Biochemist: The target is a Rap1a immunity protein domain-containing protein from an unclassified Roseobacter, possibly just one domain of it. Its site is a largely helical surface mixing hydrophobic and charged side chains, and the binder is a nanobody.

Target sequence: MRVFIAATICVISYWTPNLTLSDTVMNARTLLDACTRVDIDWVNFCNGFMQAAHDQAVGLGLICVPSGTTRLELVETFDVLASRLIALEPTLGEEAGMDVAIIVLSDAYPCN

Starting nanobody: EVQLVESGGGLVQAGGSLRLSCVASGITISHPLMAWYRQPPGNERDWVATINFFFTRLADSVKGRFTVSRDNAKNTLYLQMNSLEPEDTATYYCWDLRSDIWGQGTLVTVSS

In silico complex, binder last:
């Protein structure tokens, strides 16, 4: 008795907003929204984004992060400080997410 | 220990100019973000201008008339106000992201 395995067309559902890179530069409000989500695709995206923000800030000489600081700590710091900053000046939510991330991480991890 | 001191306010006729200064002490020269706010008599505090590592922003109501700048060697934030209007009458405050401190304010009165 031969079992025929029917080929199932896997419908790839796109359930992460803002996956297209051609629409806009990711702004700070959208980045903050992504970084407060709990699903793994957004967690991985945000960790990668904060690693990139950290690396650029180091290259610019704007940040001095203690040894052993994790990407999760950077994300948590971003979530707290960016939320506070945008609440005070909502128009910063429209600025590039990378710029706002570097600003708030520089505030949290100064080089003095 | 951290202090922000505004100065340069006063009485000026419409069409005139003033330059406000905010001197920061106890804060490093590398300030990730600083801002000017104003509180008109009997009203809420309104955002005026922001300066950070990457850009400056101005409220729509002051674009083309005001500019924001800073002198890192003097730890001083400036607001250049040109073509002043009676509606610009307010107490002007500087704010620093890192310390989350407001200055005492400097009064600007624009007479018609």
């Amino acid at each position: 008795m031969r079992v025929f395995i029917a080929a199932t067309i896997c419908v790839i559902s796109y359930w992460t907003p803002n996956l297209t890179l051609s629409d806009t530069v990711m702004n700070a409000r959208t980045l903050l929204d992504a970084c407060t989500r709990v699903d793994i695709d957004w967690v991985n995206f945000c960790n990668g984004f904060m690693q990139a923000a950290h690396d650029q800030a180091v290259g610019l000489g704007l940040i001095c992060v203690p040894s052993g600081t994790t990407r999760l700590e950077l994300v948590e710091t971003f979530d707290v400080l960016a939320s506070r900053l945008i609440a005070l000046e909502p128009t910063l939510g429209e600025e590039a997410g990378m710029d706002v991330a570097i600003i708030v991480l520089s505030d949290a991890y100064p080089c003095n | 220990e951290v202090q922000l001191v505004e100065s340069g306010g006063g009485l000026v006729q419409a069409g005139g100019s003033l330059r406000l200064s905010c001197v920061a002490s106890g804060i490093t020269i590398s300030h990730p973000l600083m801002a000017w706010y104003r509180q008109p008599p009997g009203n809420e505090r309104d955002w005026v201008a922001t300066i950070n590592f990457f850009f400056t922003r101005l409220a729509d109501s002051v674009k083309g008339r005001f500019t924001v700048s800073r002198d890192n060697a003097k730890n001083t934030l400036y607001l250049q106000m040109n073509s002043l209007e009676p509606e610009d009458t307010a107490t002007y405050y500087c704010w620093d992201l890192r310390s989350d401190i407001w200055g005492q304010g400097t009064l600007v009165t624009v007479s018609s």

Structural biologist: The structures and binding effects here are all inferred by computation, not observed. Numbering runs sequentially along each chain, with no antibody scheme. Replacements are always in the nanobody, and the residues they touch belong to the target.

Biochemist: The first trial changes CDR3: S to T at position 99, which has no stable contact, and D to N at position 100, which grazes R84. True or false: predicted affinity rises.

Structural biologist: False; it goes down. T99 finds no partner, N100 rests against R84, and the binder's I29 reaches P110 and N112. Losing a negative charge near R84 may hurt, but the replacements can't be separated.

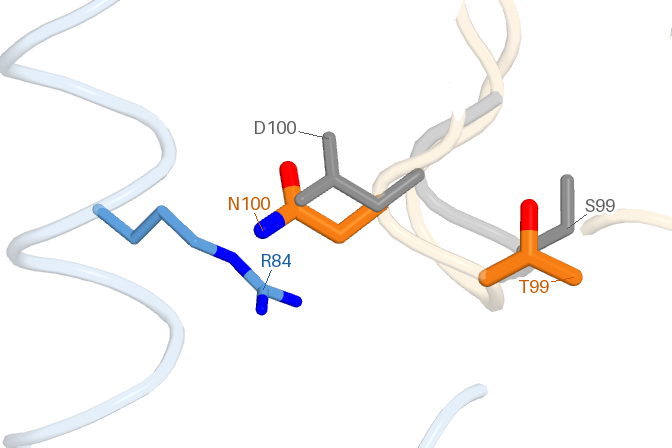
D to N at position 100 and S to T at position 99 near R84, with old side chains gray, new ones orange and target residues blue. In every panel, a dashed line is a polar contact in that particular model; the discussion ignores those that don't recur across predictions.

Biochemist: Back on the starting design, take R to K at position 98 with D to N at position 100. R98 touches P110 and hydrogen-bonds through its backbone to D107; D100 grazes R84. Is predicted binding enhanced?

Structural biologist: No, greatly diminished. The variant can't be placed reliably, so no new contacts explain why.

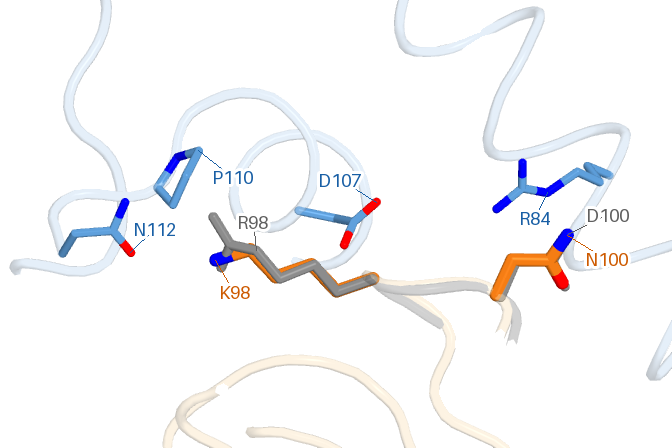
R to K at position 98 and D to N at position 100, overlaid on the earlier pose near R84, D107 and P110.

Biochemist: Now L to Y at position 33, T to I at position 50 and F to D at position 54. In CDR1, L33 touches L85 and I103. In CDR2, T50 hydrogen-bonds to E89, and F54 lies against D99, I102 and I103. Does modelled binding drop?

Structural biologist: Yes, steeply, leaving no trustworthy pose. Plausibly tyrosine crowds the interface, isoleucine forfeits the hydrogen bond, or aspartate suits its hydrophobic and acidic neighbors poorly.

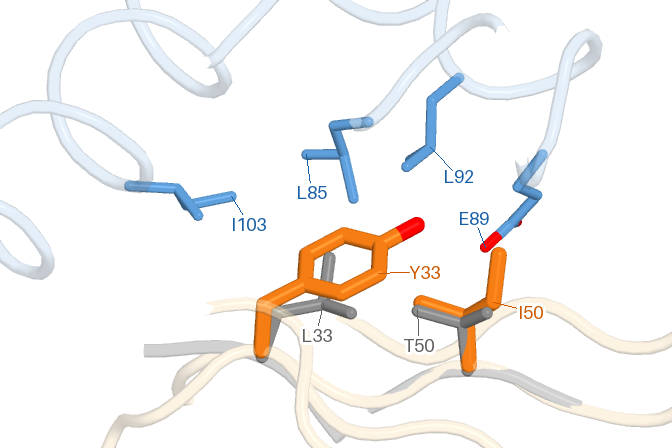
L to Y at position 33 and T to I at position 50, overlaid near L85, E89 and I103.

Biochemist: Consider F to I at position 55 with R to K at position 98. F55 touches L92 and E95, while R98 meets D107 and P110. Is predicted binding impaired?

Structural biologist: Not at all; it's enhanced, making this the best design so far. I55 sits against I103, and K98's backbone hydrogen-bonds to R84. In CDR1, P32 loses its packing, but I29 meets P110, S30 bonds to N112 and L33's backbone bonds to D107. The nanobody seems to settle differently, though neither replacement can take sole credit.

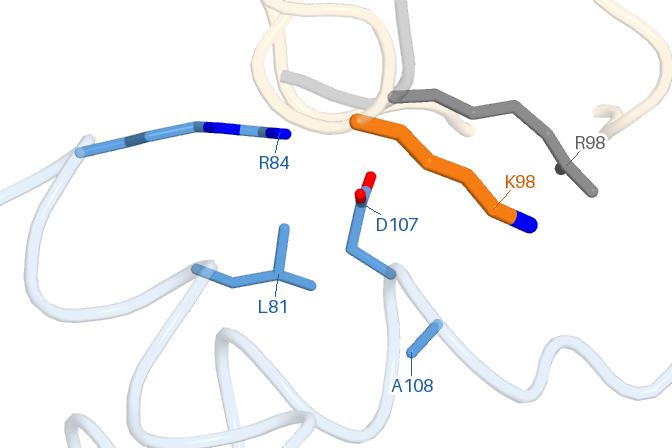
R to K at position 98 near R84, D107 and A108, with the old binder overlaid on the new pose.

Biochemist: On that design, take S to R at position 30 and D to N at position 100. S30 hydrogen-bonds to N112, and D100 now forms a salt bridge with R84. True or false: these boost expected affinity.

Structural biologist: False; it falls sharply, and the placement becomes uncertain. Arginine may be too bulky at position 30, but that is a guess.

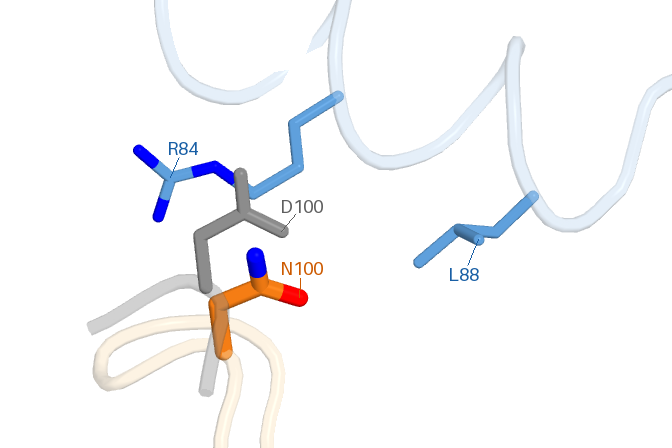
D to N at position 100 beside R84 and L88.

Biochemist: Then I to V at position 29, P to R at position 32 and D to N at position 100. I29 touches P110, P32 brushes D107, and D100 pairs with R84. Is computed binding enhanced?

Structural biologist: Yes, and this becomes the best design so far. V29 has no lasting contact, R32 only brushes D107, and N100 lies against R84 without the salt bridge. Hydrogen bonds from the binder's S30 to N112 and R57 to T91 also go. The contacts don't explain the gain, but that salt bridge looks dispensable, casting suspicion on R30 in the previous trial.

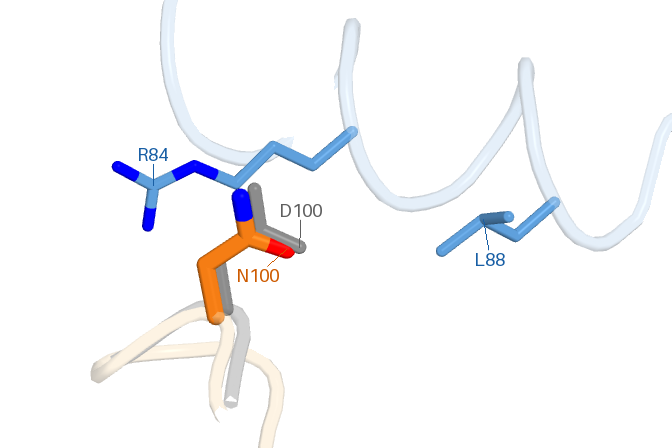
D to N at position 100, shown with R84 and L88.

Biochemist: From there, F to V at position 54, R to K at position 57 and S to L at position 99. F54 touches L62, I103 and S106. R57, in CDR2, lies against L92 and forms salt bridges with E89 and E95. S99 grazes R84. Does predicted binding drop?

Structural biologist: Yes, heavily, with no dependable pose. Valine may be too short for its patch, and lysine, though positive, may not span the glutamates as arginine's broad tip does.

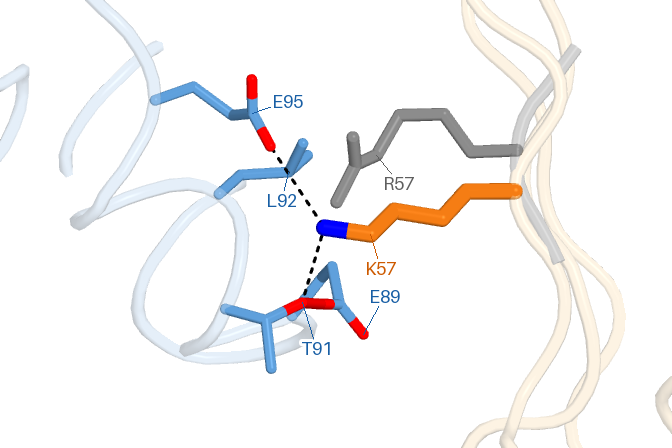
R to K at position 57 near E89, L92 and E95.

Biochemist: Next, F to G at position 53, R to A at position 57 and K to G at position 98. F53 touches L62 and S106, R57 holds the glutamates, and K98's backbone bonds to R84. Is modelled binding impaired?

Structural biologist: Yes, severely, and the complex is unresolved. Stripping these side chains probably costs packing and charge pairing, while glycines may loosen the loops.

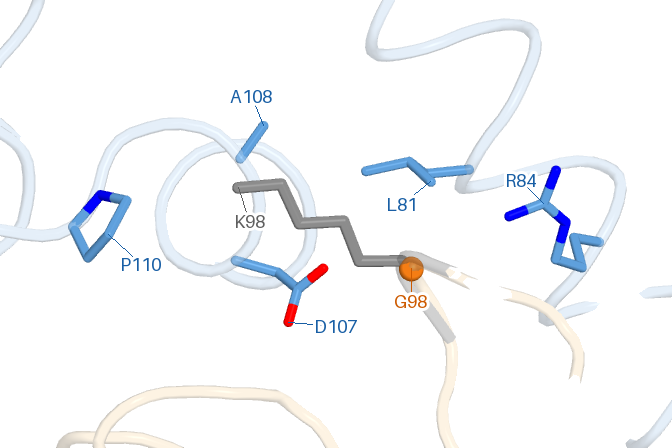
K to G at position 98 near R84, D107 and A108.

Biochemist: Take I to V at position 55 and L to M at position 97. I55 touches I103. L97 nestles among L81, R84, L85 and D107, its backbone bonded to R84. True or false: predicted affinity improves.

Structural biologist: False; it plunges, and no placement is convincing. Both replacements stay hydrophobic, so exact shape probably matters at one or both positions.

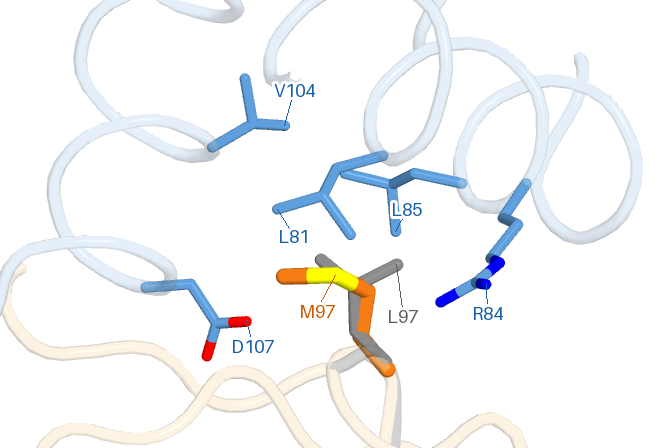
L to M at position 97, overlaid among L81, R84, L85 and D107.

Biochemist: What about H to K at position 31 and R to H at position 57? H31 skims D107, P110 and C111, and R57 bridges E89 and E95. Is expected binding enhanced?

Structural biologist: No, much diminished. K31 skims the same residues plus N112. H57 hydrogen-bonds to E89 but loses the salt bridges and L92. Histidine, shorter and mostly neutral, is the likelier cause.

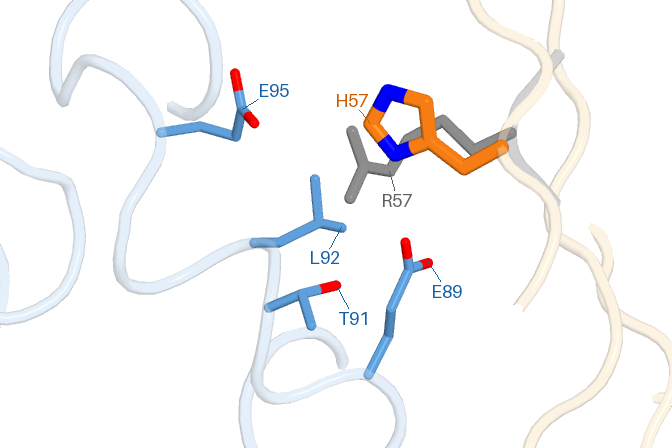
R to H at position 57 near E89, L92 and E95.

Biochemist: Judge H to L at position 31 with T to V at position 50. H31 lightly meets the P110 region, and T50 hydrogen-bonds to E89. Does computed binding drop?

Structural biologist: Yes, a long way, and the pose is doubtful. Valine has threonine's shape without its hydroxyl, so a nonpolar group may be unwelcome beside E89. L31 could also contribute.

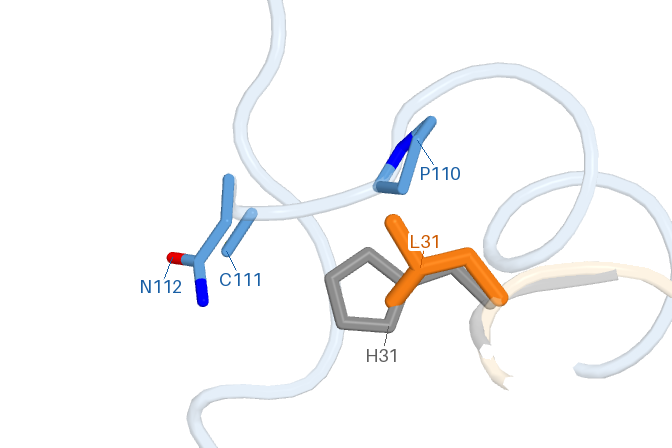
H to L at position 31 near P110, C111 and N112.

Biochemist: Now T to Y at position 50, L to R at position 97 and S to Y at position 99. T50 bonds to E89, L97 sits by L81 and L85, and S99 grazes R84. Is predicted binding impaired?

Structural biologist: Yes, badly, with no credible placement. Arginine would likely put charge among leucines and next to R84, and the tyrosines may lack room.

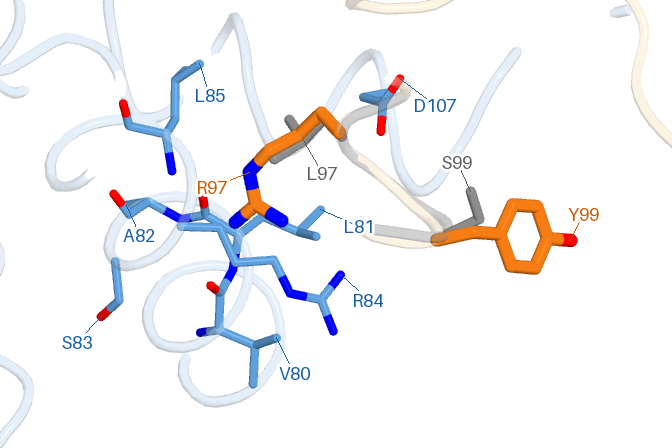
L to R at position 97 and S to Y at position 99, overlaid near L81, R84 and L85.

Biochemist: Consider R to S at position 32 and N to L at position 100. R32 brushes D107, and N100 rests on R84. True or false: modelled affinity rises.

Structural biologist: False; it falls far, and the pose is uncertain. Such modest contacts hardly explain that, though R32 might attract D107 from a distance.

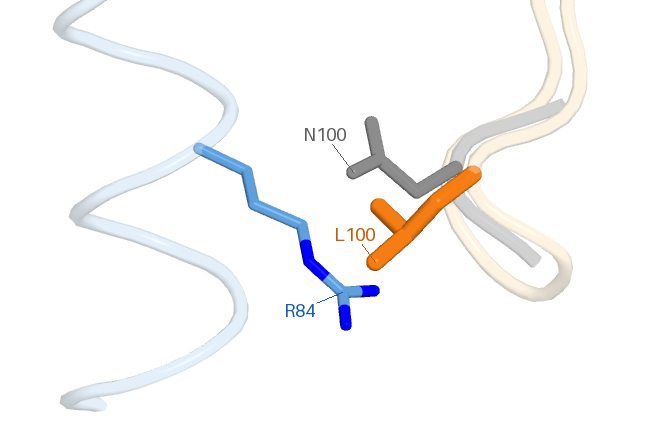
N to L at position 100, overlaid beside R84.

Biochemist: Take L to P at position 97 and K to L at position 98. L97 lies by L81 and L85, and both old residues hydrogen-bond to R84 through their backbones. Is predicted binding enhanced?

Structural biologist: No, strongly diminished, without a reliable complex. Proline restricts the backbone and may bend CDR3 away from R84, besides giving up leucine's shape.

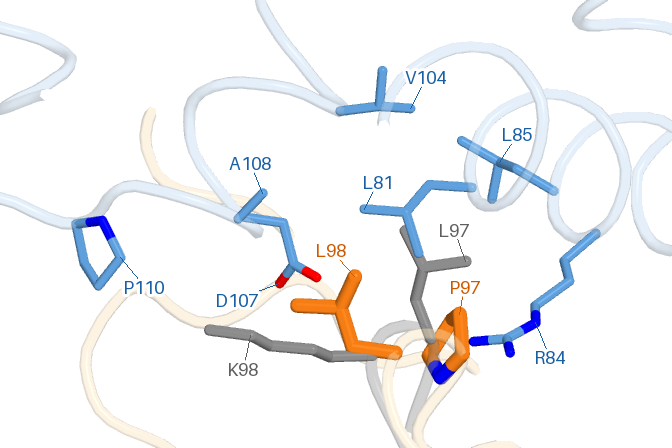
L to P at position 97 and K to L at position 98, overlaid near L81, R84, L85 and D107.

Biochemist: Then L to I at position 33, R to L at position 57 and S to G at position 99. L33 touches L85 and bonds to D107 through its backbone, R57 pairs with the glutamates, and S99 grazes R84. Does expected binding drop?

Structural biologist: Yes, sharply, and the placement is unclear. Leucine can't form R57's salt bridges, and isoleucine's branch near the backbone may disturb position 33.

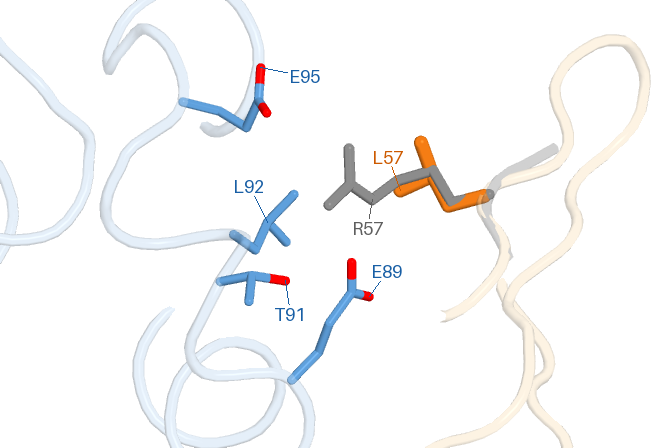
R to L at position 57, overlaid near E89, L92 and E95.

Biochemist: How about F to L at position 53 and R to Q at position 57? F53 touches L62 and S106, and R57 reaches E89, E95 and L92. Is computed binding impaired?

Structural biologist: Yes, greatly, with no firm pose. Glutamine is polar but uncharged. Every variant lacking R57 fares poorly, suggesting that arginine matters, though each carries other replacements.

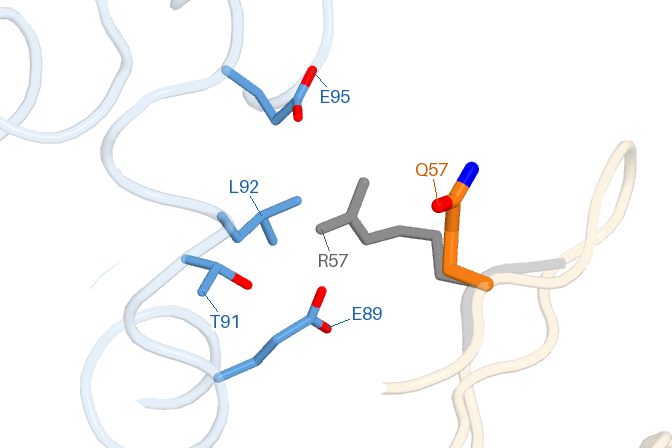
R to Q at position 57, overlaid near E89, L92 and E95.

Biochemist: Next, K to R at position 98 and N to E at position 100. K98's backbone bonds to R84, and N100 lies against it. True or false: these boost predicted affinity.

Structural biologist: False; it goes down. R98 keeps its bond to R84 and adds a salt bridge and a hydrogen bond with D107, while E100 forms a salt bridge with R84. The contacts don't explain the decline; perhaps exposed ion pairs don't repay the cost of shedding water.

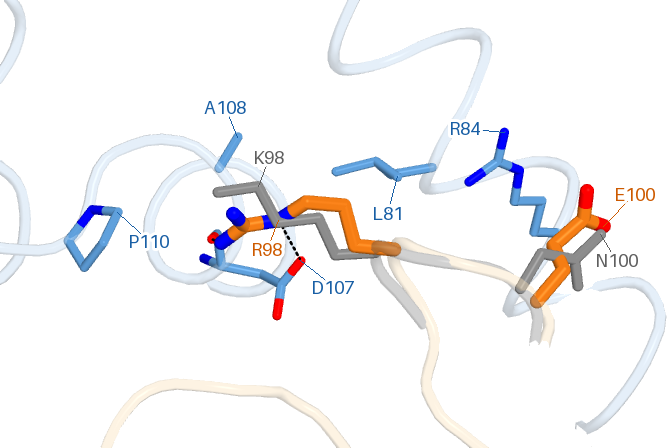
K to R at position 98 and N to E at position 100 near R84 and D107.

Biochemist: Consider H to T at position 31 and F to L at position 54. H31 skims D107, P110 and C111; F54 touches L62, I103 and S106. Is predicted binding enhanced?

Structural biologist: Yes, enhanced, and both are kept. T31 sits against P110, while L54 retains L62 and I103 but leaves S106. Compact threonine may fit more closely, and leucine may preserve hydrophobic reach that valine and aspartate lack. Their shares are unknown.

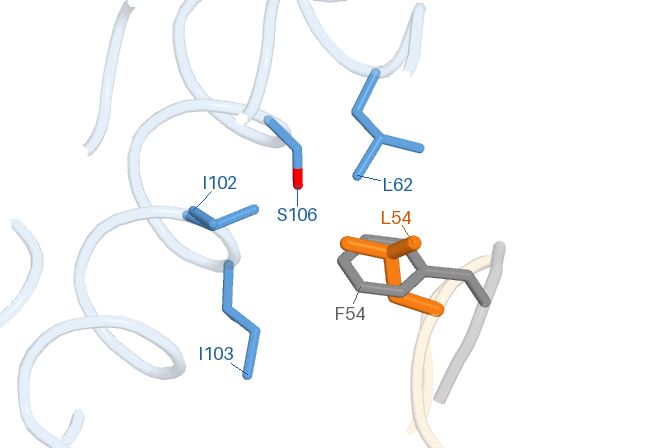
F to L at position 54 near L62, I103 and S106.

Biochemist: Which design is best overall?

Structural biologist: That one, with a confidently modelled interface and predicted binding far better than the start. It carries V29, T31, R32, L54, I55, K98 and N100.

Final nanobody: EVQLVESGGGLVQAGGSLRLSCVASGITVSTRLMAWYRQPPGNERDWVATINFLITRLADSVKGRFTVSRDNAKNTLYLQMNSLEPEDTATYYCWDLKSNIWGQGTLVTVSS

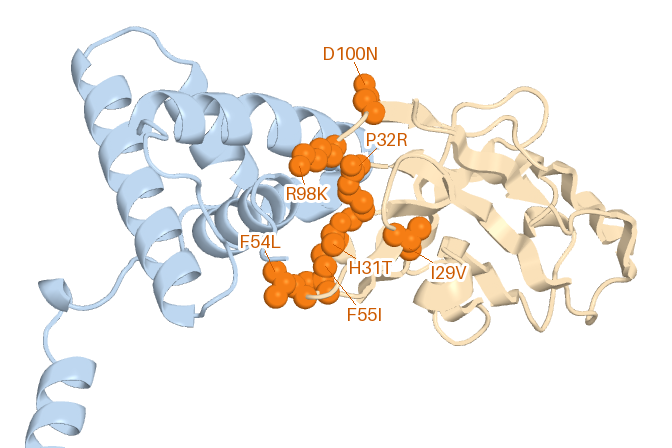
The whole final complex, with the target pale blue, the binder pale orange and side chains that differ from the start as orange spheres.

Biochemist: So what does this target want from a binder?

Structural biologist: The predictions favor hydrophobic side chains of particular shapes. The binder's L33, W95 and L97 gather around the target's L85, framework Y37 and W47 cover L88, and L54 and I55 meet I103. Aromatic F53 lies against S106, and small T31 against P110. Backbone hydrogen bonds link positions 97 and 98 to R84, and position 33 to D107.

They also favor arginine at position 57, facing E89 and E95, and small, polar threonine at position 50, although its bond to E89 isn't evident in the final model. Lysine at 98 with asparagine at 100 is preferred to arginine with glutamate, despite that pair's salt bridges. They disfavor replacing R57 or L97, putting bulky or nonpolar residues at position 50, and shrinking position 53 or taking position 54 below leucine's size. Since replacements always come in groups, each single-position preference remains an inference.